# A nanobody against the helical face of an Adineta F-BAR domain

A single tyrosine supplied the only aromatic ring at the binding site, a helical surface otherwise made of asparagines, charged residues and small or branched hydrocarbon side chains. The target was an F-BAR domain-containing protein from Adineta, of which the sequence shown may be one domain, and the binder was a 121-residue nanobody.

Target sequence: MTEQFRDCFVGEKGYDALKKLMRSGNELCTDIAKCWQERYDVEIAYAKGLRKNSEAFQKLAGRSKGSLVEALTTVSTQTNNESEAHNLLANVLLNKISLPMKNLTDTQSKARKPVNKEN

Starting nanobody: DVQLQESGGGSVQAGGSLTLSCTASGLVSRIALMGWYRQAPGKERELIATISRSGLTYYKDSVQGRFIITRDNTGDNTKSTVTLQMNRLKPEDTAVYYCNTLDSYDGAQTWGQGTRVTVSS

Predicted complex (target, then binder):
Amino acid sequence: MTEQFRDCFVGEKGYDALKKLMRSGNELCTDIAKCWQERYDVEIAYAKGLRKNSEAFQKLAGRSKGSLVEALTTVSTQTNNESEAHNLLANVLLNKISLPMKNLTDTQSKARKPVNKEN
Amino acid sequence: DVQLQESGGGSVQAGGSLTLSCTASGLVSRIALMGWYRQAPGKERELIATISRSGLTYYKDSVQGRFIITRDNTGDNTKSTVTLQMNRLKPEDTAVYYCNTLDSYDGAQTWGQGTRVTVSS
């Protein structure tokens, strides 16, 4: 006898089951957005480290002579370029992934609460 | 601290062009990225374009090829200016556009006051 399963999707029991499923999906999206926010923080910290390391190589170039000056300056410049790339990556991850996931969660919460959109 | 001064904007018909400008002053040596976000009525703020100190760029797909971001690194270390050339404007580009900077030390962001752009069909 399988009428209990059908009863779960009829009337108030069906509505409650759908609400629970949507809440679980919202929690997953929120956790994914947080994970990407944490990756943003990692990329910012790495970029900061690379910038400081670039400055250290530039100081060593200033204490050097001959072809070593050019070599150390090149390492410094490329390290700084890498730092800028990670700053850009961090910003894109935040704005293209993390915030859209959070915004999707907020939209789903609003749609469940006081105003249902009828399309 | 970083202070932002925005200029440009206004109303144009579809197909027209506008240029936005944003000048940062203060701790500009710490600015890793400068760029623009926009917010249309009833919509979330979205990243449109950003540019690094060395010229690395990102564009939102819907504006790539129409918008050009540039950053002026020829001044002294007390000011930095970013410009957004917006070409072939569409009604869906109507929004308030906000200049934004990203701090290289901690990722903190600074926002401009917003510049209204209206594109009529």
């Amino acid at each position: 006898m399988t009428e209990q399963f059908r009863d779960c999707f009829v009337g108030e029991k069906g509505y409650d089951a759908l609400k629970k499923l949507m809440r679980s999906g919202n929690e997953l999206c929120t956790d994914i957005a947080k994970c990407w926010q944490e990756r943003y923080d990692v990329e910012i910290a790495y970029a900061k480290g690379l910038r400081k390391n670039s400055e250290a190589f530039q100081k060593l170039a200033g204490r050097s002579k001959g072809s070593l000056v050019e070599a150390l300056t090149t390492v410094s410049t490329q390290t700084n370029n890498e730092s800028e790339a990670h700053n850009l990556l961090a910003n894109v991850l935040l704005n293209k992934i993390s915030l859209p996931m959070k915004n999707l969660t907020d939209t789903q919460s609003k749609a469940r609460k006081p105003v249902n959109k009828e399309n | 601290d970083v202070q932002l001064q925005e200029s440009g904007g206004g109303s144009v018909q579809a197909g027209g062009s506008l240029t936005l400008s944003c000048t940062a002053s203060g701790l500009v040596s710490r600015i890793a990225l400068m760029g623009w976000y926009r917010q249309a009525p009833g919509k979330e703020r979205e990243l449109i374009a950003t540019i690094s100190r060395s010229g690395l760029t990102y564009y939102k797909d819907s504006v790539q090829g129409r918008f050009i971001i540039t950053r002026d690194n020829t001044g002294d270390n007390t000011k930095s200016t970013v410009t957004l050339q917006m070409n072939r404007l569409k009604p869906e580009d109507t929004a308030v556009y906000y200049c934004n900077t990203l701090d290289s030390y901690d990722g903190a962001q600074t926002w401009g006051q917003g510049t209204r752009v209206t594109v009529s069909s």

All structures were modelled, and every statement about binding was a prediction drawn from them rather than a measurement. Residues are numbered sequentially along each chain, not by an antibody scheme. Each step altered the parent sequence, meaning the best design up to that point, and was compared with it.

In the starting model, the binder's CDR1 lay against target Asn87, Leu88 and Asn91, while CDR2 ran from Glu84 to Lys96. CDR3 reached target Tyr40 and Arg51, and framework residues Tyr37 and Leu47 met target Asn95.

## CDR3 and its CDR1 neighbour

The first step, S104N+D106T in CDR3, was predicted to weaken binding and was discarded. Binder Ser104 had only grazed target Lys48, Arg51 and Asn87, and Asp106 had grazed Ile44. The variant could not be placed reliably on the target, so contacts offered no explanation.

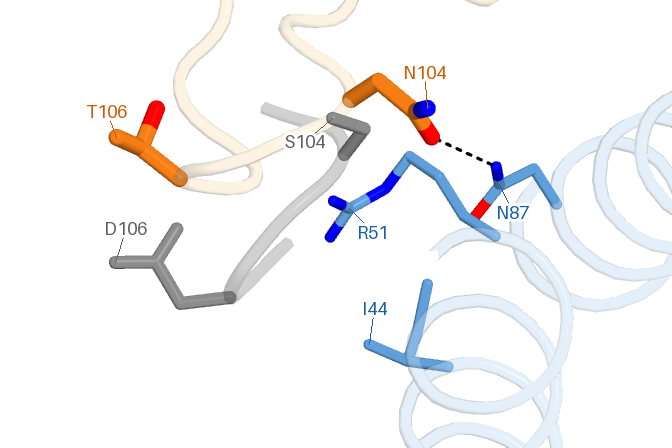
S104N+D106T near target Ile44, Arg51 and Asn87, with old side chains in gray, new ones in orange and target residues in blue. In every panel, a dashed line is a polar contact in that particular model; some don't hold up in repeat predictions, and the text doesn't count them.

L33Q+L102W, spanning CDR1 and CDR3, was predicted to be deleterious. Binder Leu33 had rested against target Leu88 and Asn91, and Leu102 against Asn87. One replacement added polarity and the other bulk, but the resulting complex was too uncertain to assign blame. The starting design remained the parent sequence.

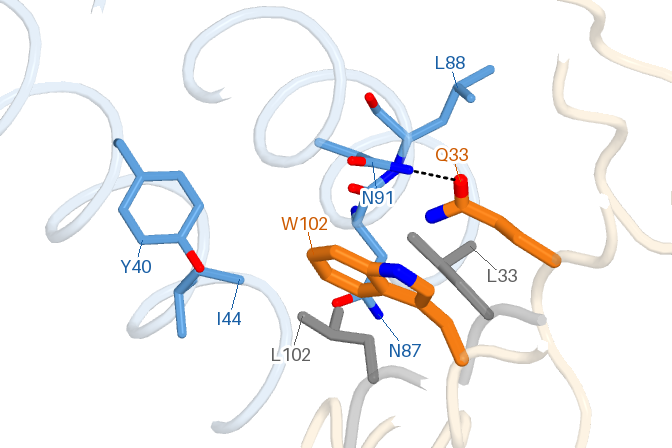
L33Q+L102W with target Tyr40, Ile44, Asn87, Leu88 and Asn91.

The CDR3 pair L102F+S104N was predicted to be beneficial and was carried forward. Where the leucine had reached only target Asn87, Phe102 also covered Tyr40, Ile44 and Asn91, and Asn104 lay against Arg51 with a backbone hydrogen bond. Binder Tyr105 switched from Arg51 to Lys48, and Gly107 lost its hydrogen bond to Tyr40. The ring plausibly filled space between the target helices, although neither replacement was tested alone.

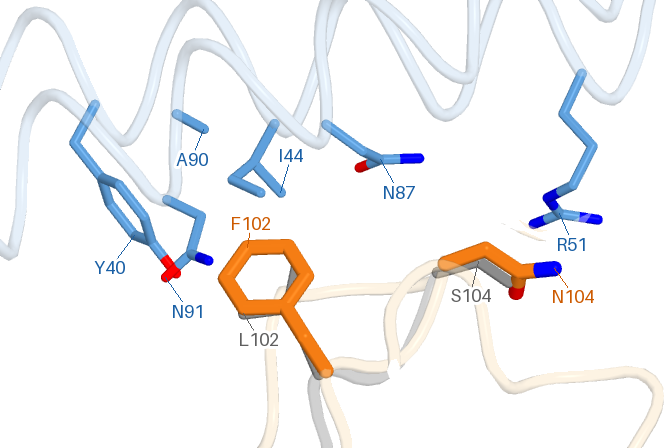
L102F+S104N with target Tyr40, Ile44, Arg51, Asn87, Ala90 and Asn91.

G107R, further along CDR3, was predicted to be neutral and was not retained. The glycine had skimmed target Tyr40 and Ile44, whereas the arginine leaned on Ile44 and formed a salt bridge with Asp41. Binder Tyr105 regained Arg51, but Phe102 lost contact with Tyr40, Asn87 and Asn91, so gains and losses may have cancelled.

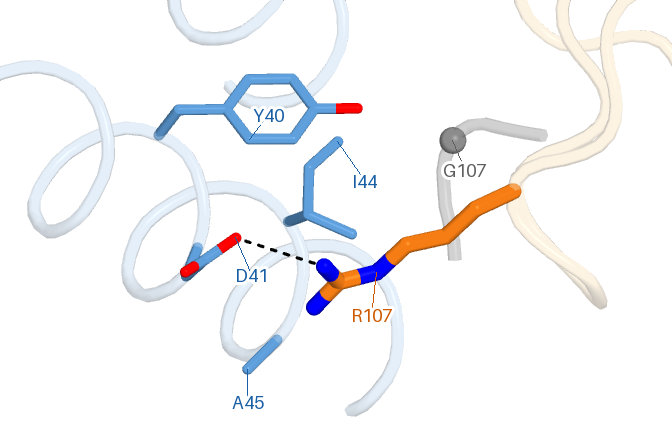
G107R with target Tyr40, Asp41, Ile44 and Ala45.

## CDR2 at target Glu84

S52T in CDR2 was predicted to strengthen binding and entered the parent sequence. The serine had hydrogen-bonded to target Glu84. The threonine gave up that bond but nestled against both Glu84 and Leu88, probably helped by its extra methyl group. Binder Ser54 also lost a hydrogen bond to Glu84, while Arg53 engaged that residue through its backbone and a salt bridge.

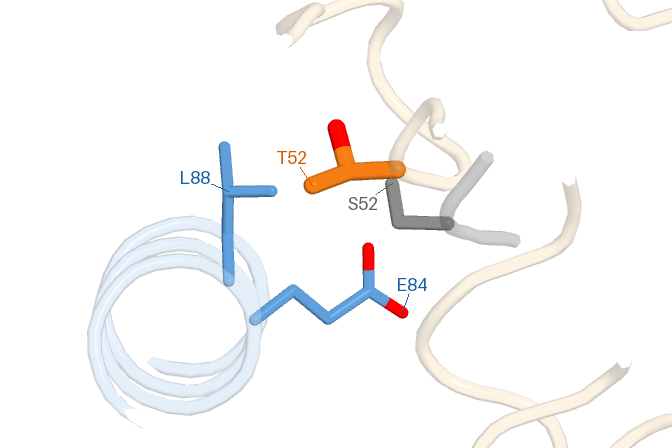
S52T with target Glu84 and Leu88.

Together, S54G+Y105I in CDR2 and CDR3 were predicted to be tolerated, without advantage, and were set aside. Gly54 made a backbone hydrogen bond to target Glu84, which the serine had only brushed. Ile105 lost the tyrosine's hydrogen bond and close contact with Lys48. Either both side chains mattered little or the effects offset each other.

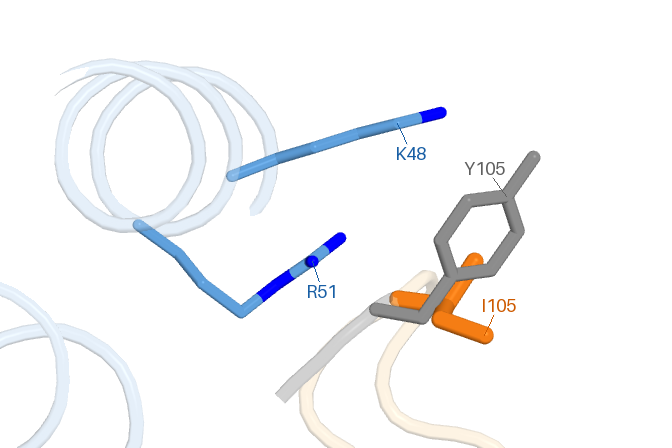
Y105I with target Lys48 and Arg51.

T52G was predicted to be severely damaging, and the threonine stayed. With no side chain, this CDR2 position lost target Leu88 and scarcely reached Glu84. Binder Arg53 lost its salt bridge and Asn104 its backbone bond to Arg51, despite new contacts from Ser54 and Tyr58. Threonine, serine and glycine thus ranked in order of size, suggesting that a small side chain filled a gap and steadied the loop.

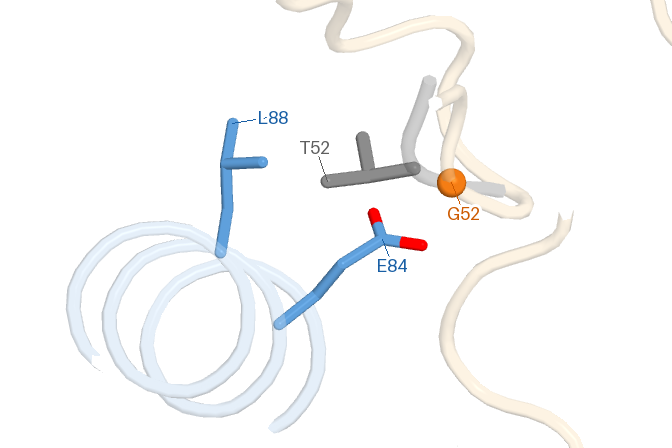
T52G with target Glu84 and Leu88.

## The centre of the site, around target Asn87 and Asn91

The CDR1 replacement L33Y was predicted to weaken binding greatly and was rejected. Tyr33 kept the leucine's contacts with target Asn87, Leu88 and Asn91 and added a hydrogen bond to Asn91. However, the nanobody shifted, forming new CDR3 hydrogen bonds while Phe102 lost Asn91. The ring was probably too large for this position, and the added bonds did not compensate.

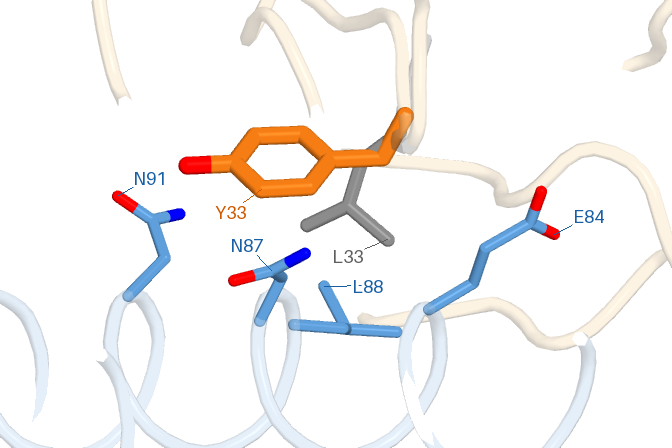
L33Y with target Glu84, Asn87, Leu88 and Asn91.

R53S+F102W, in CDR2 and CDR3, was predicted to be advantageous and became the new parent sequence. Ser53 kept the backbone bond to target Glu84 and exchanged the salt bridge for a hydrogen bond. Trp102 preserved the phenylalanine's contacts, extended to Ala90 and Leu94, and hydrogen-bonded to Asn87. A broad indole with a hydrogen-bond donor seemed suited to this mixed surface, though its contribution was not isolated. Its presence here also suggested that the earlier L33Q+L102W result reflected the glutamine or the different background.

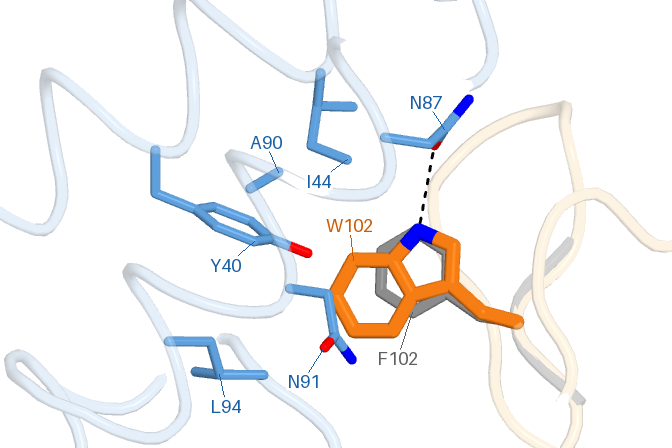
F102W with target Tyr40, Ile44, Asn87, Ala90, Asn91 and Leu94.

L33S was predicted to be very harmful, so CDR1 kept its leucine. The serine lost target Leu88 and made only glancing contact with Asn87 and Asn91. Binder Asp103 gained a backbone bond to Asn87, but Trp102 lost both its own bond there and its contact with Ile44. Leu33 therefore appeared to be a nonpolar spacer of suitable size that also supported the neighbouring tryptophan.

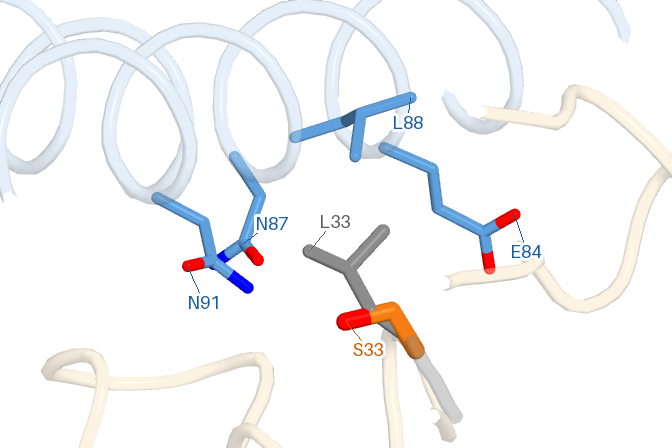
L33S with target Glu84, Asn87, Leu88 and Asn91.

## The flanks, from target Lys96 to Arg51

A large weakening of binding was predicted for Y58L+Q109W, which was dropped. Tyr58 in CDR2 had lain against target Val92 and Lys96, while Gln109 in CDR3 had just reached Leu94. No dependable binding arrangement emerged, leaving the loss of one ring and the addition of another as possible causes.

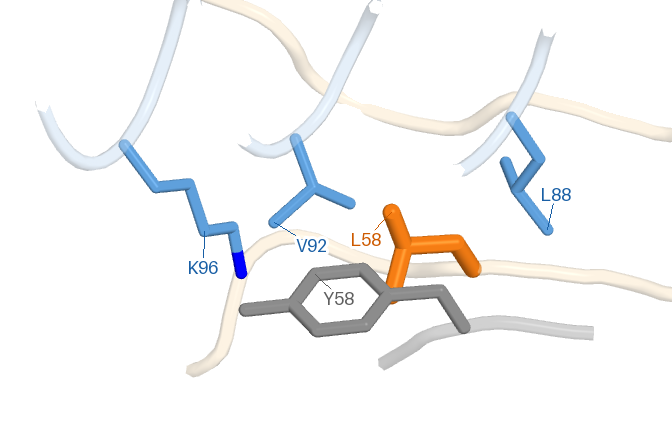
Y58L with target Leu88, Val92 and Lys96.

S29R+Y58K was predicted to be strongly deleterious and was not kept. Ser29 in CDR1 had made no consistent contact with the target. Replacing Tyr58 would remove the ring from target Val92 and could put a positive charge near Lys96, but the modelled placement was too doubtful to confirm this explanation.

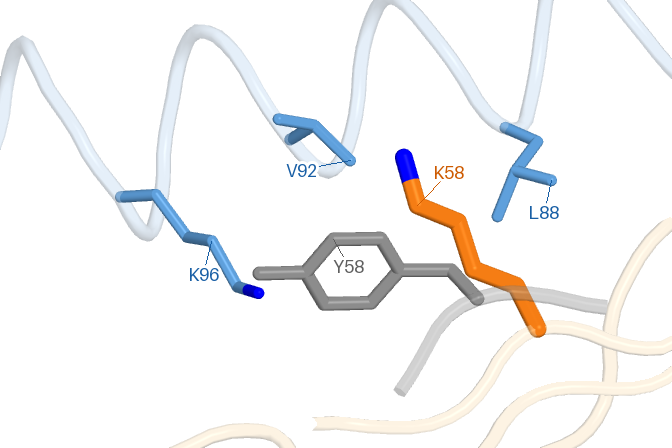
Y58K with target Leu88, Val92 and Lys96.

Y105N in CDR3 was predicted to be harmless but no improvement, and the parent sequence stood. Asn105 still touched target Lys48 but hydrogen-bonded to Arg51 instead. Together with the earlier isoleucine variant, this suggested that the position did not require a ring.

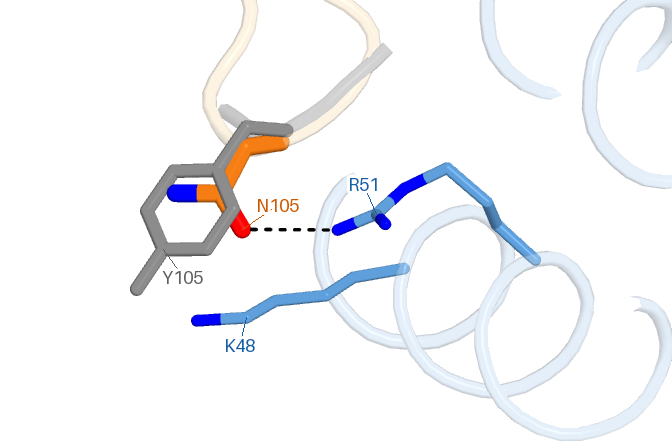
Y105N with target Lys48 and Arg51.

S29R+L56I, in CDR1 and CDR2, was predicted to be harmful and was abandoned. Arg29 gained a backbone bond to target Arg51, and binder Asp61 formed a salt bridge with Lys96. However, Ile56 only brushed Leu88, whereas the leucine had covered Ala85 and Leu88, and Trp102 lost Ala90 and Leu94. Lost nonpolar contact may have outweighed the polar gains, although the two replacements could not be separated.

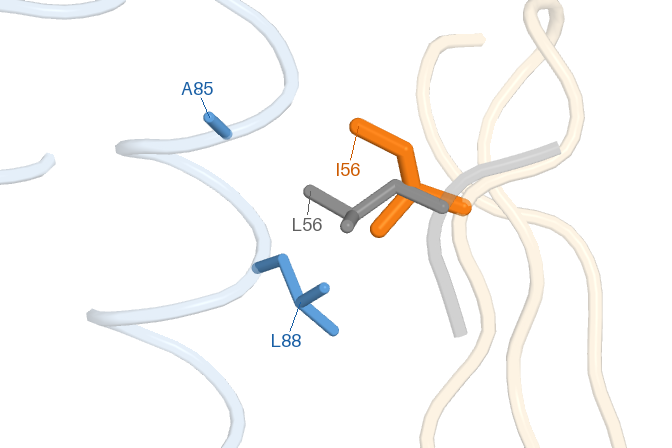
L56I with target Ala85 and Leu88.

## Contacts along target Leu88 and Val92

L33Y, now made alongside Ser53 and Trp102, was predicted to be highly damaging and was again rejected. The leucine had fitted against target Asn87, Leu88 and Asn91, but with tyrosine the nanobody found no credible placement. This was consistent with too little room for a ring at this CDR1 position.

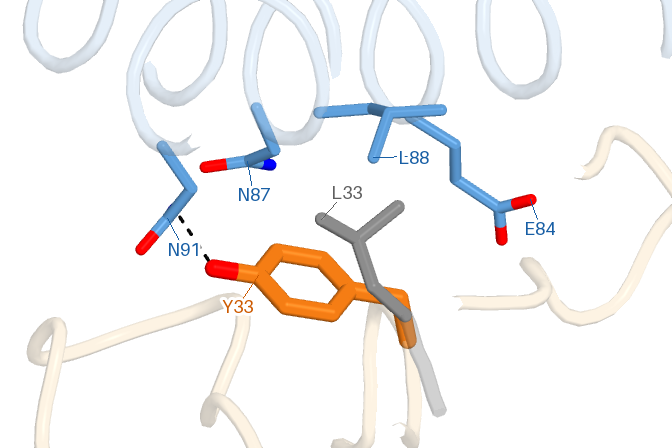
L33Y with target Glu84, Asn87, Leu88 and Asn91.

Y58S in CDR2 was predicted to weaken binding sharply and was not adopted. The serine lost target Val92 and hardly met Lys96, and binder Tyr37 lost its close fit against Asn95. Framework Lys60 no longer sat near the like-charged Lys96, but this did not rescue the design. This lone replacement suggested that the tyrosine ring was needed to cover the valine and the lysine's hydrocarbon stem, as the leucine and lysine variants had hinted.

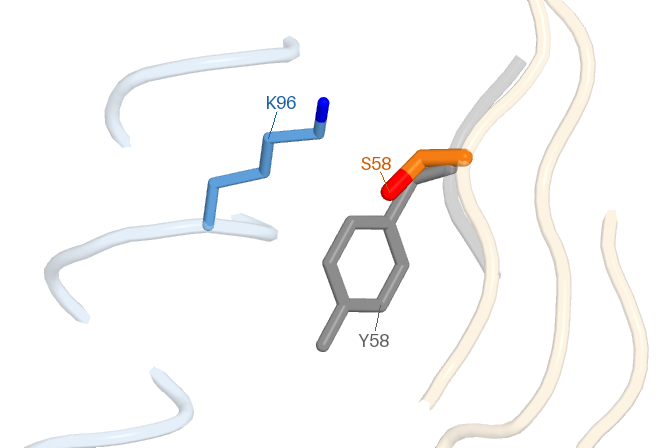
Y58S with target Lys96, the old binder laid onto the new pose.

## What the target wanted from a binder

The best design overall was the parent sequence established by R53S+F102W, which differed from the start by S52T+R53S+L102W+S104N. Its interface was modelled with confidence, and it was predicted to bind far more strongly than the starting nanobody.

Final nanobody: DVQLQESGGGSVQAGGSLTLSCTASGLVSRIALMGWYRQAPGKERELIATITSSGLTYYKDSVQGRFIITRDNTGDNTKSTVTLQMNRLKPEDTAVYYCNTWDNYDGAQTWGQGTRVTVSS

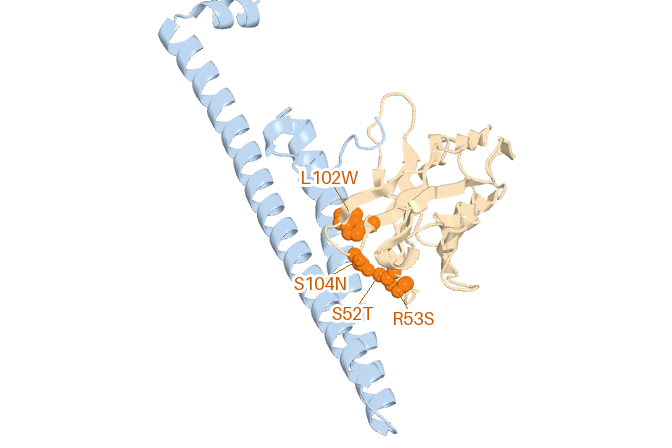
The final complex, with the target in pale blue, the binder in pale orange and side chains that differ from the start as orange spheres.

The predictions favored close, largely nonpolar coverage of target Leu88 and its surroundings. On the binder, this meant leucine at position 33, threonine at 52, tyrosine at 58 against Val92 and Lys96, and, less certainly, leucine at 56. The best designs also carried a large aromatic residue at 102, with tryptophan spanning target Tyr40 and Ile44 to Asn91 and Leu94. Target Glu84 was served by hydrogen bonds from binder position 53 without needing a salt bridge, while positions 105 and 107 accepted quite different side chains.

The models disfavored a ring or a small polar residue at binder position 33, glycine at 52, and loss of the ring at 58. New hydrogen bonds and salt bridges brought no predicted gain when they came at the cost of contacts made by the aromatic residue at 102.